Designing a minibinder against a DUF2441 domain

A phenylalanine on one of the target's helices was the landmark of this site. Methionine, leucine and isoleucine side chains lay around it, and just beyond it ran a loop carrying arginines, a glycine and a glutamine. The target was a DUF2441 domain-containing protein from Eubacteriales, and the binder was a helical miniprotein of 63 residues.

Target sequence: MITLSLKAKVSMSHLLLKETFDKFSFIEADITTFNRFTIDGFLQKDFFDEQPAEAHARWKDIREHCFRIIRGQRTPLNFKIVLSLAPSHFDAFLKKEQLTGFTAGDIQGLYLNFHYDGTDLHCITGTSLRTFTLDKSLEHAWDQYVRSFLLESDLDTSVSV

Starting binder sequence: SREEIERLEQLLRETYFQILPLQMDLKEAGGGRARAIRQRIRELRGTARAIEARLRILYAALQ

Backbone model:
């Protein structure tokens, strides 16, 4: 787990206005403006004729809604937006990082936790496994993946913590 | 027409996209720069309201 300090203006633009994160799974949002708005990314299976392949919506389907909540007379007081690498990309990630001790089925989530406090924007990384392990290689690989991803998008200013 | 509606919807999104970065700039601005940013935001909000009003007319015409 690492905490990355982000260029707030640029990163908020990439998060809310651009397609940068659109292929990630959307887990949840908590946005405080004049009210507190909470959004659950878990798909309601009963809404669909055919069951969706993944349990959560993609950010591309939710981003505009979050932007509409945030746009207004003032910037938000705070927000938290939790994304994950989409499960359909777990195998490619494991192969790229040469993590032969893991399977996609072991992974519950590979998280990007965006936290805006009204001034600063951070990304806090996280991993969740369905089974216990002392092997930290997945967590370390994910931390490096997120840092590289944010650097390629020109969002990372420095590592905090 | 449907083409005009789609064009205006895109223009409206682009207009709102310009306001958020300015609001963030405003938090760090003072004096004349702050006044200039507030003026630009006011202009963009006026543009957005005009587009919304036009869209309402066009949507009603589809009824």
């Amino acid at each position: 787990m690492i905490t990355l300090s982000l260029k707030a203006k640029v990163s908020m633009s990439h998060l809310l206005l651009k397609e940068t994160f659109d292929k990630f799974s959307f887990i949840e949002a908590d946005i405080t403006t004049f009210n507190r708005f909470t959004i659950d990314g878990f798909l309601q299976k009963d809404f669909f004729d055919e069951q969706p392949a993944e349990a959560h919506a993609r950010w591309k389907d939710i981003r505009e809604h979050c932007f509409r909540i945030i746009r207004g007379q003032r910037t938000p007081l705070n927000f938290k937006i939790v994304l994950s690498l989409a499960p359909s990309h777990f195998d490619a990630f494991l192969k790229k990082e040469q993590l032969t001790g893991f399977t996609a089925g072991d992974i519950q989530g590979l998280y990007l936790n965006f936290h805006y406090d009204g001034t600063d924007l951070h990304c806090i990384t996280g991993t969740s496994l369905r089974t216990f392990t002392l092997d930290k290689s997945l967590e370390h690989a994910w931390d490096q993946y997120v840092r590289s991803f944010l650097l390629e998008s020109d969002l990372d200013t420095s590592v905090s913590v | 027409s449907r083409e005009e509606i789609e064009r205006l919807e895109q223009l409206l999104r682009e207009t709102y996209f310009q306001i958020l970065p300015l609001q963030m700039d405003l938090k760090e601005a003072g004096g004349g720069r702050a006044r200039a940013i507030r003026q630009r935001i006011r202009e963009l909000r006026g543009t957005a309201r005009a587009i919304e009003a036009r869209l309402r007319i066009l949507y009603a015409a589809l009824q």

Nobody measured binding here; every structure and effect described came from computational prediction. Each trial edited the best design so far, called the parent. At the start, the binder's first helix lay against target Phe67, Met12 and Lys9, while its second helix reached the loop at target Gly72 and Gln73.

The predicted outcome of K27L, with the starting design as parent, was a loss. Lys27, on the binder's first helix, had rested on target Thr75 and made hydrogen bonds to Tyr116 and the backbone of Gly118. Leucine has no side-chain donor to replace those bonds, which probably mattered, although the variant could not be placed reliably on the target.

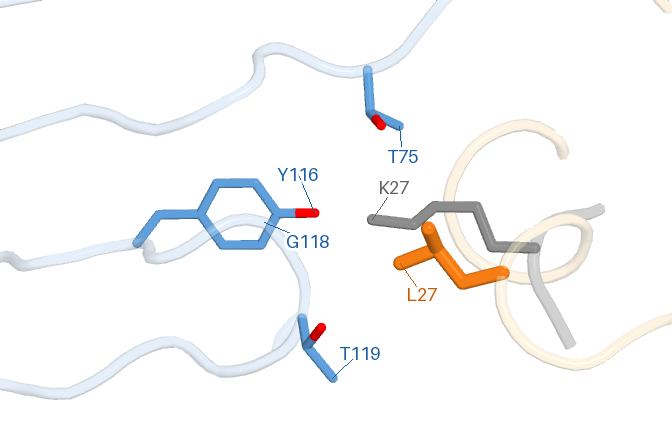
K27L near target Thr75, Tyr116 and Gly118, with the old side chain gray, the new one orange and target residues blue. In every panel, a dashed line is a polar contact in that particular model; the text follows the consensus of the predictions, so the two can differ.

With Y16M made in the binder, predicted binding stayed put. Tyr16, also on the first helix, had leaned against target Phe67 and Arg71, and methionine did likewise. A flexible nonpolar chain could apparently stand in for the ring.

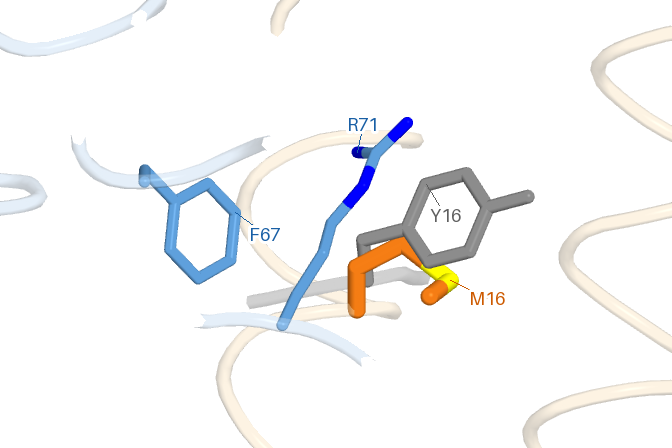
Y16M beside target Phe67 and Arg71.

Variant F17W had a predicted affinity similar to the parent's. The binder's Phe17 had touched target Leu17 and Phe67. Tryptophan kept Leu17 but exchanged Phe67 for Ser13, so the larger ring seemed to move the contact without adding to it.

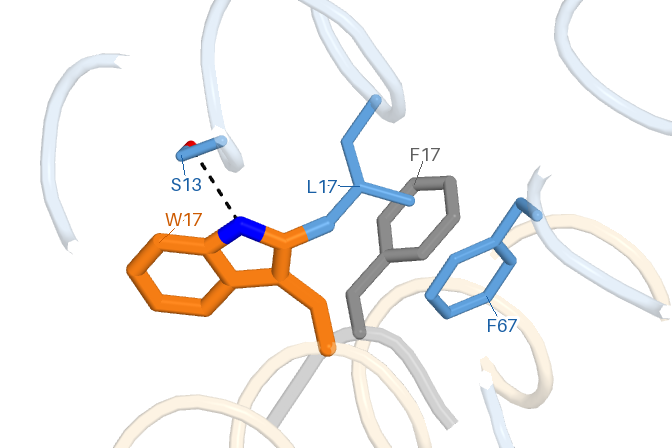
F17W with target Ser13, Leu17 and Phe67.

L20F probably left the binder holding the target about as tightly, by the model's estimate. Leu20, midway along the contact face of the first helix, had nestled among target Met12, Phe67 and Ile70. Phenylalanine preserved the hydrophobic character, but its binding geometry was uncertain, so the tie did not show that the ring fitted.

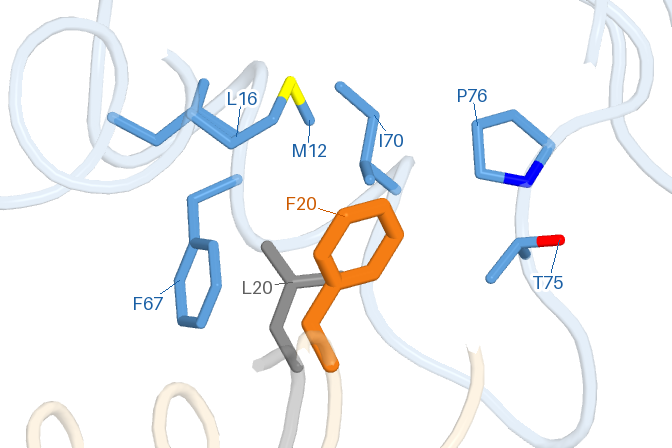
L20F among target Met12, Leu16, Phe67 and Ile70.

When R13K was introduced into the parent, modelled binding was essentially unchanged. The binder's Arg13 had only grazed target Glu64, whereas lysine lay against it and formed a salt bridge. Such pairs often contribute little at an exposed edge, where water competes for both charges.

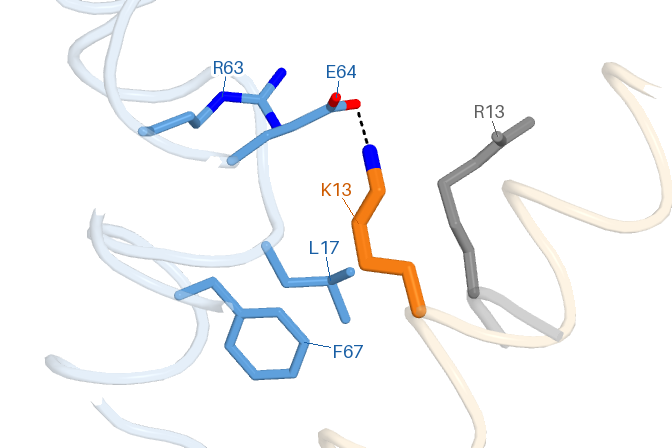
R13K near target Arg63, Glu64 and Phe67.

For Y16K+D25Q, the computed outcome against the parent was a loss. The binder gave up the ring that had met target Phe67 and Arg71, along with the salt bridge from its Asp25 to target Lys9. A positive charge beside Arg71 and a missing charge beside Lys9 were both plausible costs, but no trustworthy pose emerged and the edits could not be separated.

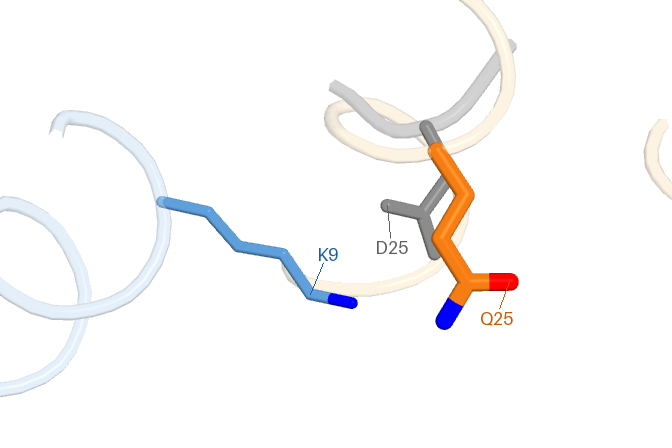
D25Q near target Lys9, with the variant laid onto the earlier design's pose.

Making M24Q+R45Y sent predicted binding down. The binder's Met24 had covered target Ala8, Lys9 and Met12, and its Arg45, on the second helix, had touched target Gln73 and hydrogen-bonded to the Gly72 backbone. Glutamine brought polarity to a largely nonpolar contact, and tyrosine brought a rigid ring to the loop. With the placement unresolved, either could have been responsible.

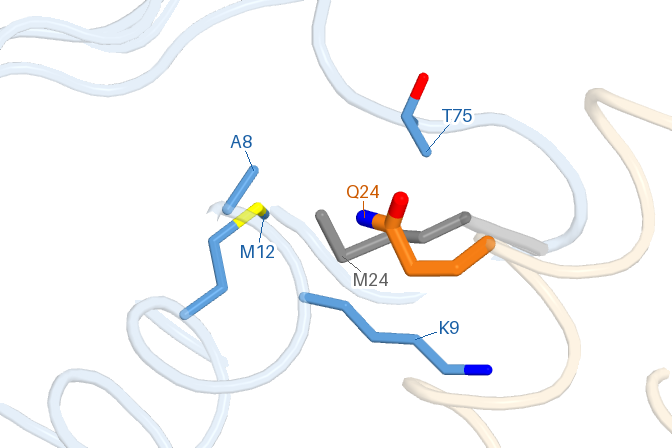
M24Q with target Ala8, Lys9, Met12 and Thr75.

Variant R45L showed higher predicted affinity than the parent. Leucine gave up the hydrogen bond to target Gly72 but still lay against Gln73. Elsewhere, the binder's Pro21 moved its contact from target Lys9 to Leu17, and its Gln23 reached target Thr75. Removing a positive charge beside an arginine-bearing loop may have outweighed the lost bond. R45L was carried forward, the starting design having been the parent until then.

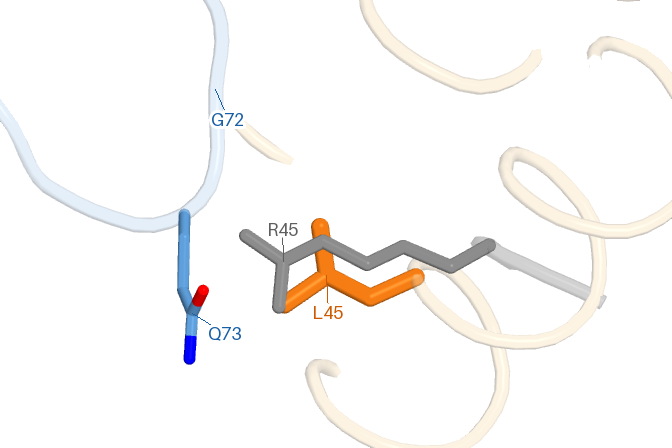
R45L beside target Gly72 and Gln73.

L45I probably left the binder gripping less tightly, according to the prediction. Leucine had met target Gln73, but its isomer yielded no dependable pose. Isoleucine branches at the beta carbon, close to the backbone, so the result suggested that shape mattered here as well as hydrophobicity.

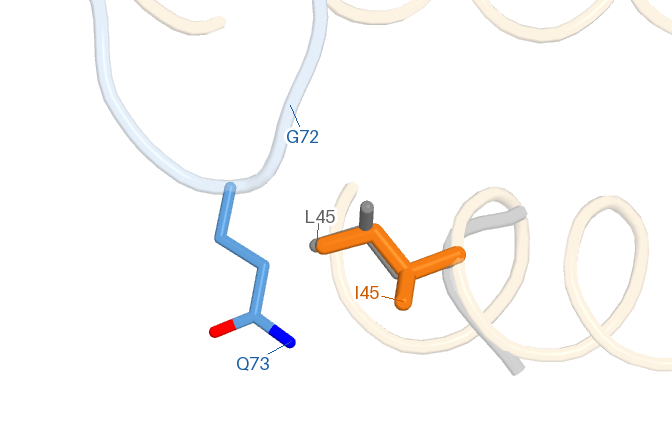
L45I beside target Gly72 and Gln73.

When L20V was introduced, predicted binding was greatly weakened. In this parent, the binder's Leu20 sat against target Met12 and Phe67. Valine is shorter and beta-branched, and may have failed to span the gap, though the model could not settle on a complex.

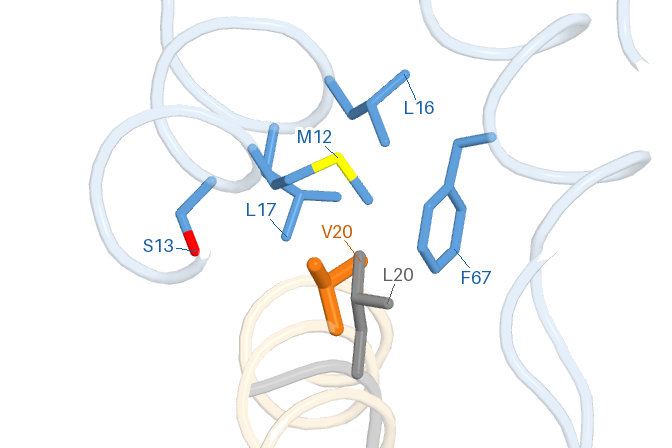
L20V among target Met12, Leu16, Leu17 and Phe67.

The modelled outcome of L20A, relative to the parent, was a large loss. Again there was no credible pose. Alanine suits a helix well, so the likelier problem was that a lone methyl group could not reach target Met12 and Phe67 as leucine had.

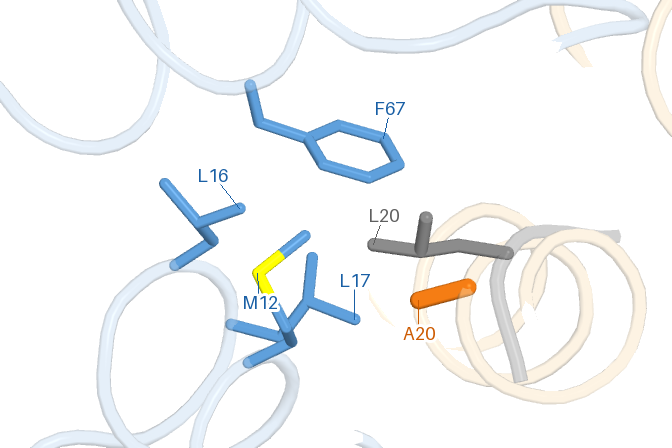
L20A among target Met12, Leu16, Leu17 and Phe67.

With Y16E+A34K in place, computed binding stayed about level. The binder's Tyr16 had touched target Phe67, Arg71 and Gly72; glutamate kept Phe67 and formed a salt bridge with Arg71. Position 34, on the second helix, made no lasting contact before or after. The binder shifted, its Phe17 leaving target Phe67 and meeting Lys18, so the gains and losses may have cancelled.

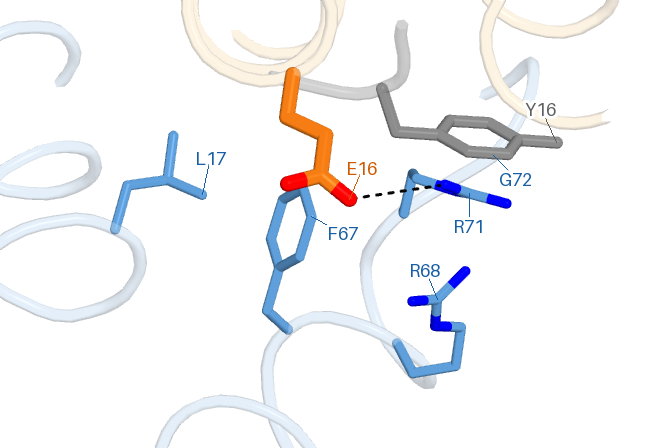
Y16E near target Phe67, Arg68 and Arg71.

Variant L20I had far lower predicted affinity than the parent, and its position on the target was uncertain. Isoleucine matches leucine in volume, so size alone could not explain the results at this position. Taken with valine, alanine and the tolerated phenylalanine, it suggested that target Met12 and Phe67 called for bulk beyond the beta carbon, without a branch near the backbone.

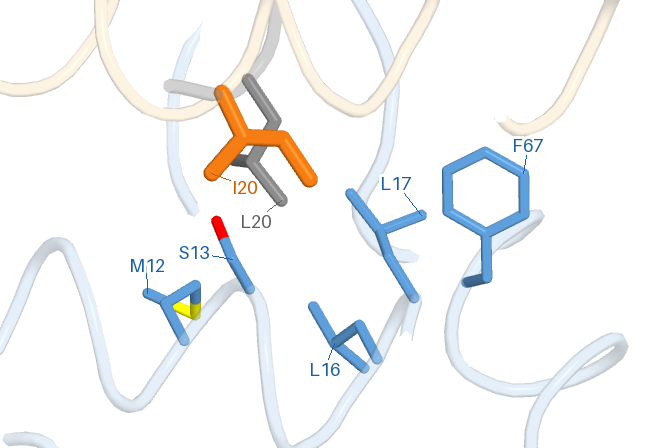
L20I among target Met12, Leu16, Leu17 and Phe67.

R13Y+I19K probably left the binder holding on far less tightly, as modelled. On the first helix, Arg13 had been close to the like charge of target Arg63, and Ile19 had just brushed target Gly72. These marginal contacts did not explain so large a drop. Lysine might have been repelled by the loop's arginines, but there was neither a firm pose nor a single-edit variant to check this.

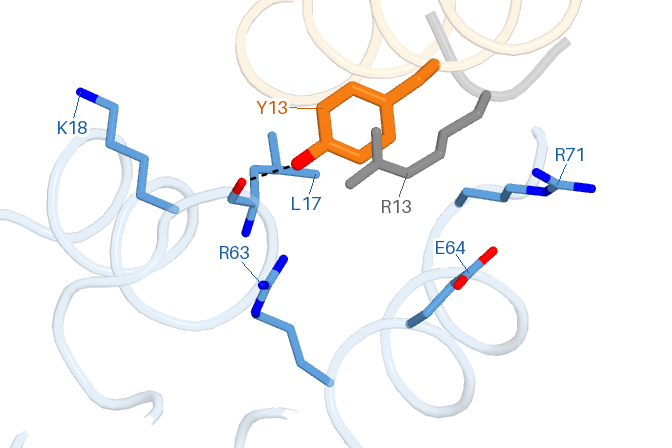
R13Y near target Leu17, Lys18, Arg63 and Glu64.

When F17M+M24F was introduced into the parent, predicted binding improved. At binder position 17, methionine kept target Leu17 and exchanged Phe67 for Lys18. At position 24, phenylalanine retained target Ala8, Lys9, Met12 and Tyr116 and added Thr75. The pose shifted, and the binder's Tyr16 gained a hydrogen bond to target Arg71. A broader nonpolar face at one position and a more pliable chain at the other may have seated the helix better, but neither edit could be credited alone. Both joined R45L in the parent.

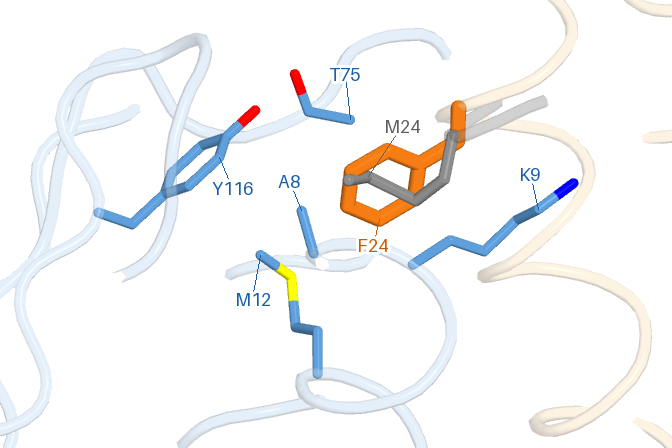
M24F with target Ala8, Lys9, Met12, Thr75 and Tyr116.

The predicted outcome of Q23R against this new parent was a large loss. Gln23, on the binder's first helix, had tucked against the target loop and hydrogen-bonded to the backbone of Ile70, Gly72 and Arg74. A glutamine amide can both donate and accept hydrogen bonds, whereas arginine's longer, charged side chain only donates. It probably suited neither that backbone nor the nearby arginines, though no reliable structure showed this.

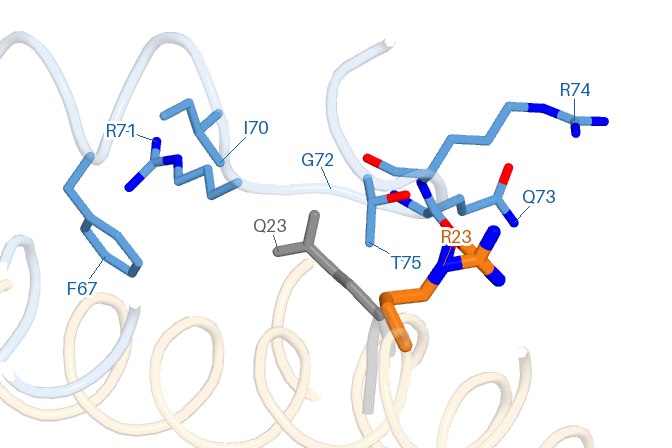
Q23R with target Ile70, Arg71, Gly72, Gln73 and Arg74.

Making L45K sent modelled binding sharply down. The binder's Leu45 now rested on target Arg71 and Gly72, while lysine only skimmed Gly72 and Gln73. The binder moved, and its Tyr16 lost the hydrogen bond to target Arg71. As with the original arginine, a positive charge seemed less suited to this loop than leucine.

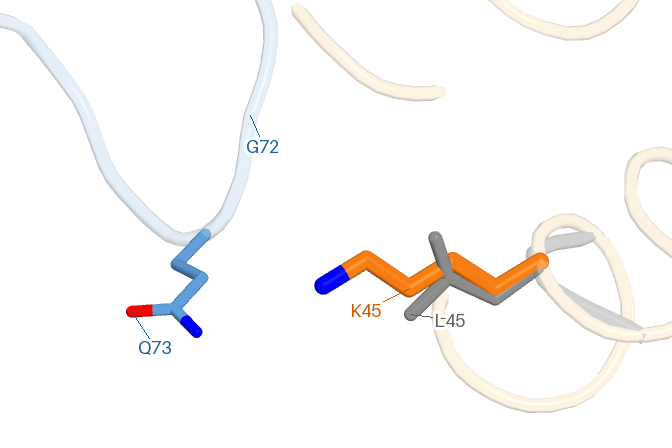
L45K near target Gly72 and Gln73, with the old binder laid onto the new pose.

Variant E52R had lower predicted affinity than the parent. Glu52, on the binder's second helix, had formed salt bridges with target Arg68 and Arg71, whereas arginine found no stable partner. The pose shifted, again costing the binder's Tyr16 its hydrogen bond. Reversing the charge had presumably turned an attraction into a repulsion.

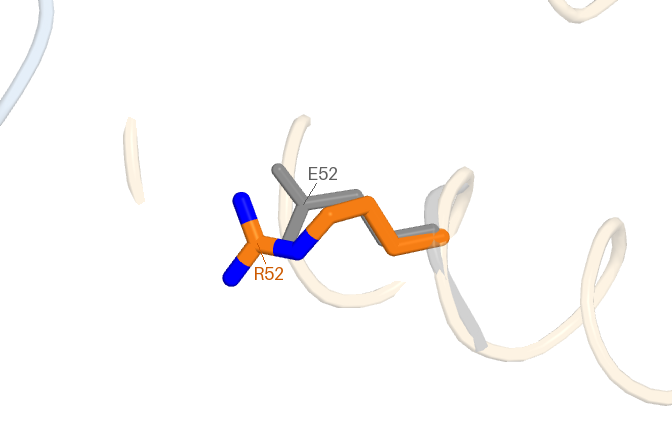
E52R with the old binder laid onto the new pose and no target residue close enough to be drawn.

Y16H probably left the binder holding the target more tightly, in the model's view. The binder's histidine kept tyrosine's contacts with target Leu17 and Phe67 and its hydrogen bond to Arg71, while dropping Glu64. The smaller ring may have fitted the shifted pose more comfortably, but the contacts alone did not account for the gain. The edit was kept.

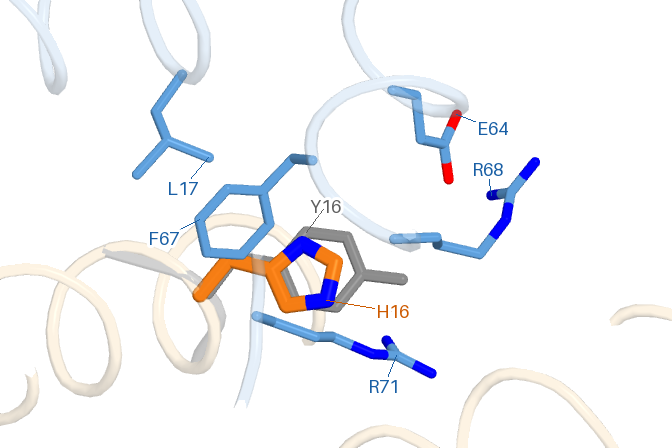
Y16H with target Leu17, Glu64, Phe67 and Arg71.

The best design overall was therefore Y16H+F17M+M24F+R45L. Its interface was modelled with confidence, and its predicted binding was far better than that of the starting design.

Final binder sequence: SREEIERLEQLLRETHMQILPLQFDLKEAGGGRARAIRQRIRELLGTARAIEARLRILYAALQ

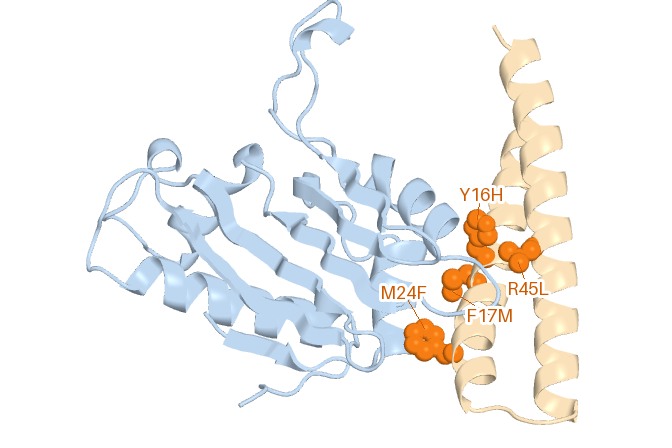
The whole final complex, with the target pale blue, the binder pale orange and the side chains changed from the start as orange spheres.

The predictions favored a nonpolar center on the binder's first helix. Leu20 was a sensitive position, lying against target Met12, Leu17 and Phe67; phenylalanine was a doubtful equal, and small or beta-branched replacements were to be avoided. Met17 and Phe24, favored as a pair, extended that surface on either side. Position 16 tolerated several chemistries, with histidine preferred in the final setting, where it both touched target Phe67 and hydrogen-bonded to Arg71.

Around this center, the predictions favored specific polar partners: the binder's Gln23 for the loop backbone, Lys27 for target Tyr116 and Gly118, and Glu52 for target Arg71. The binder's Asp25 kept its salt bridge to target Lys9, although its value was never isolated. At position 45, leucine was preferred to isoleucine, arginine and lysine. Above all, the predictions argued against positive charge at binder positions 23, 45 and 52, which faced the target's arginine-rich stretch.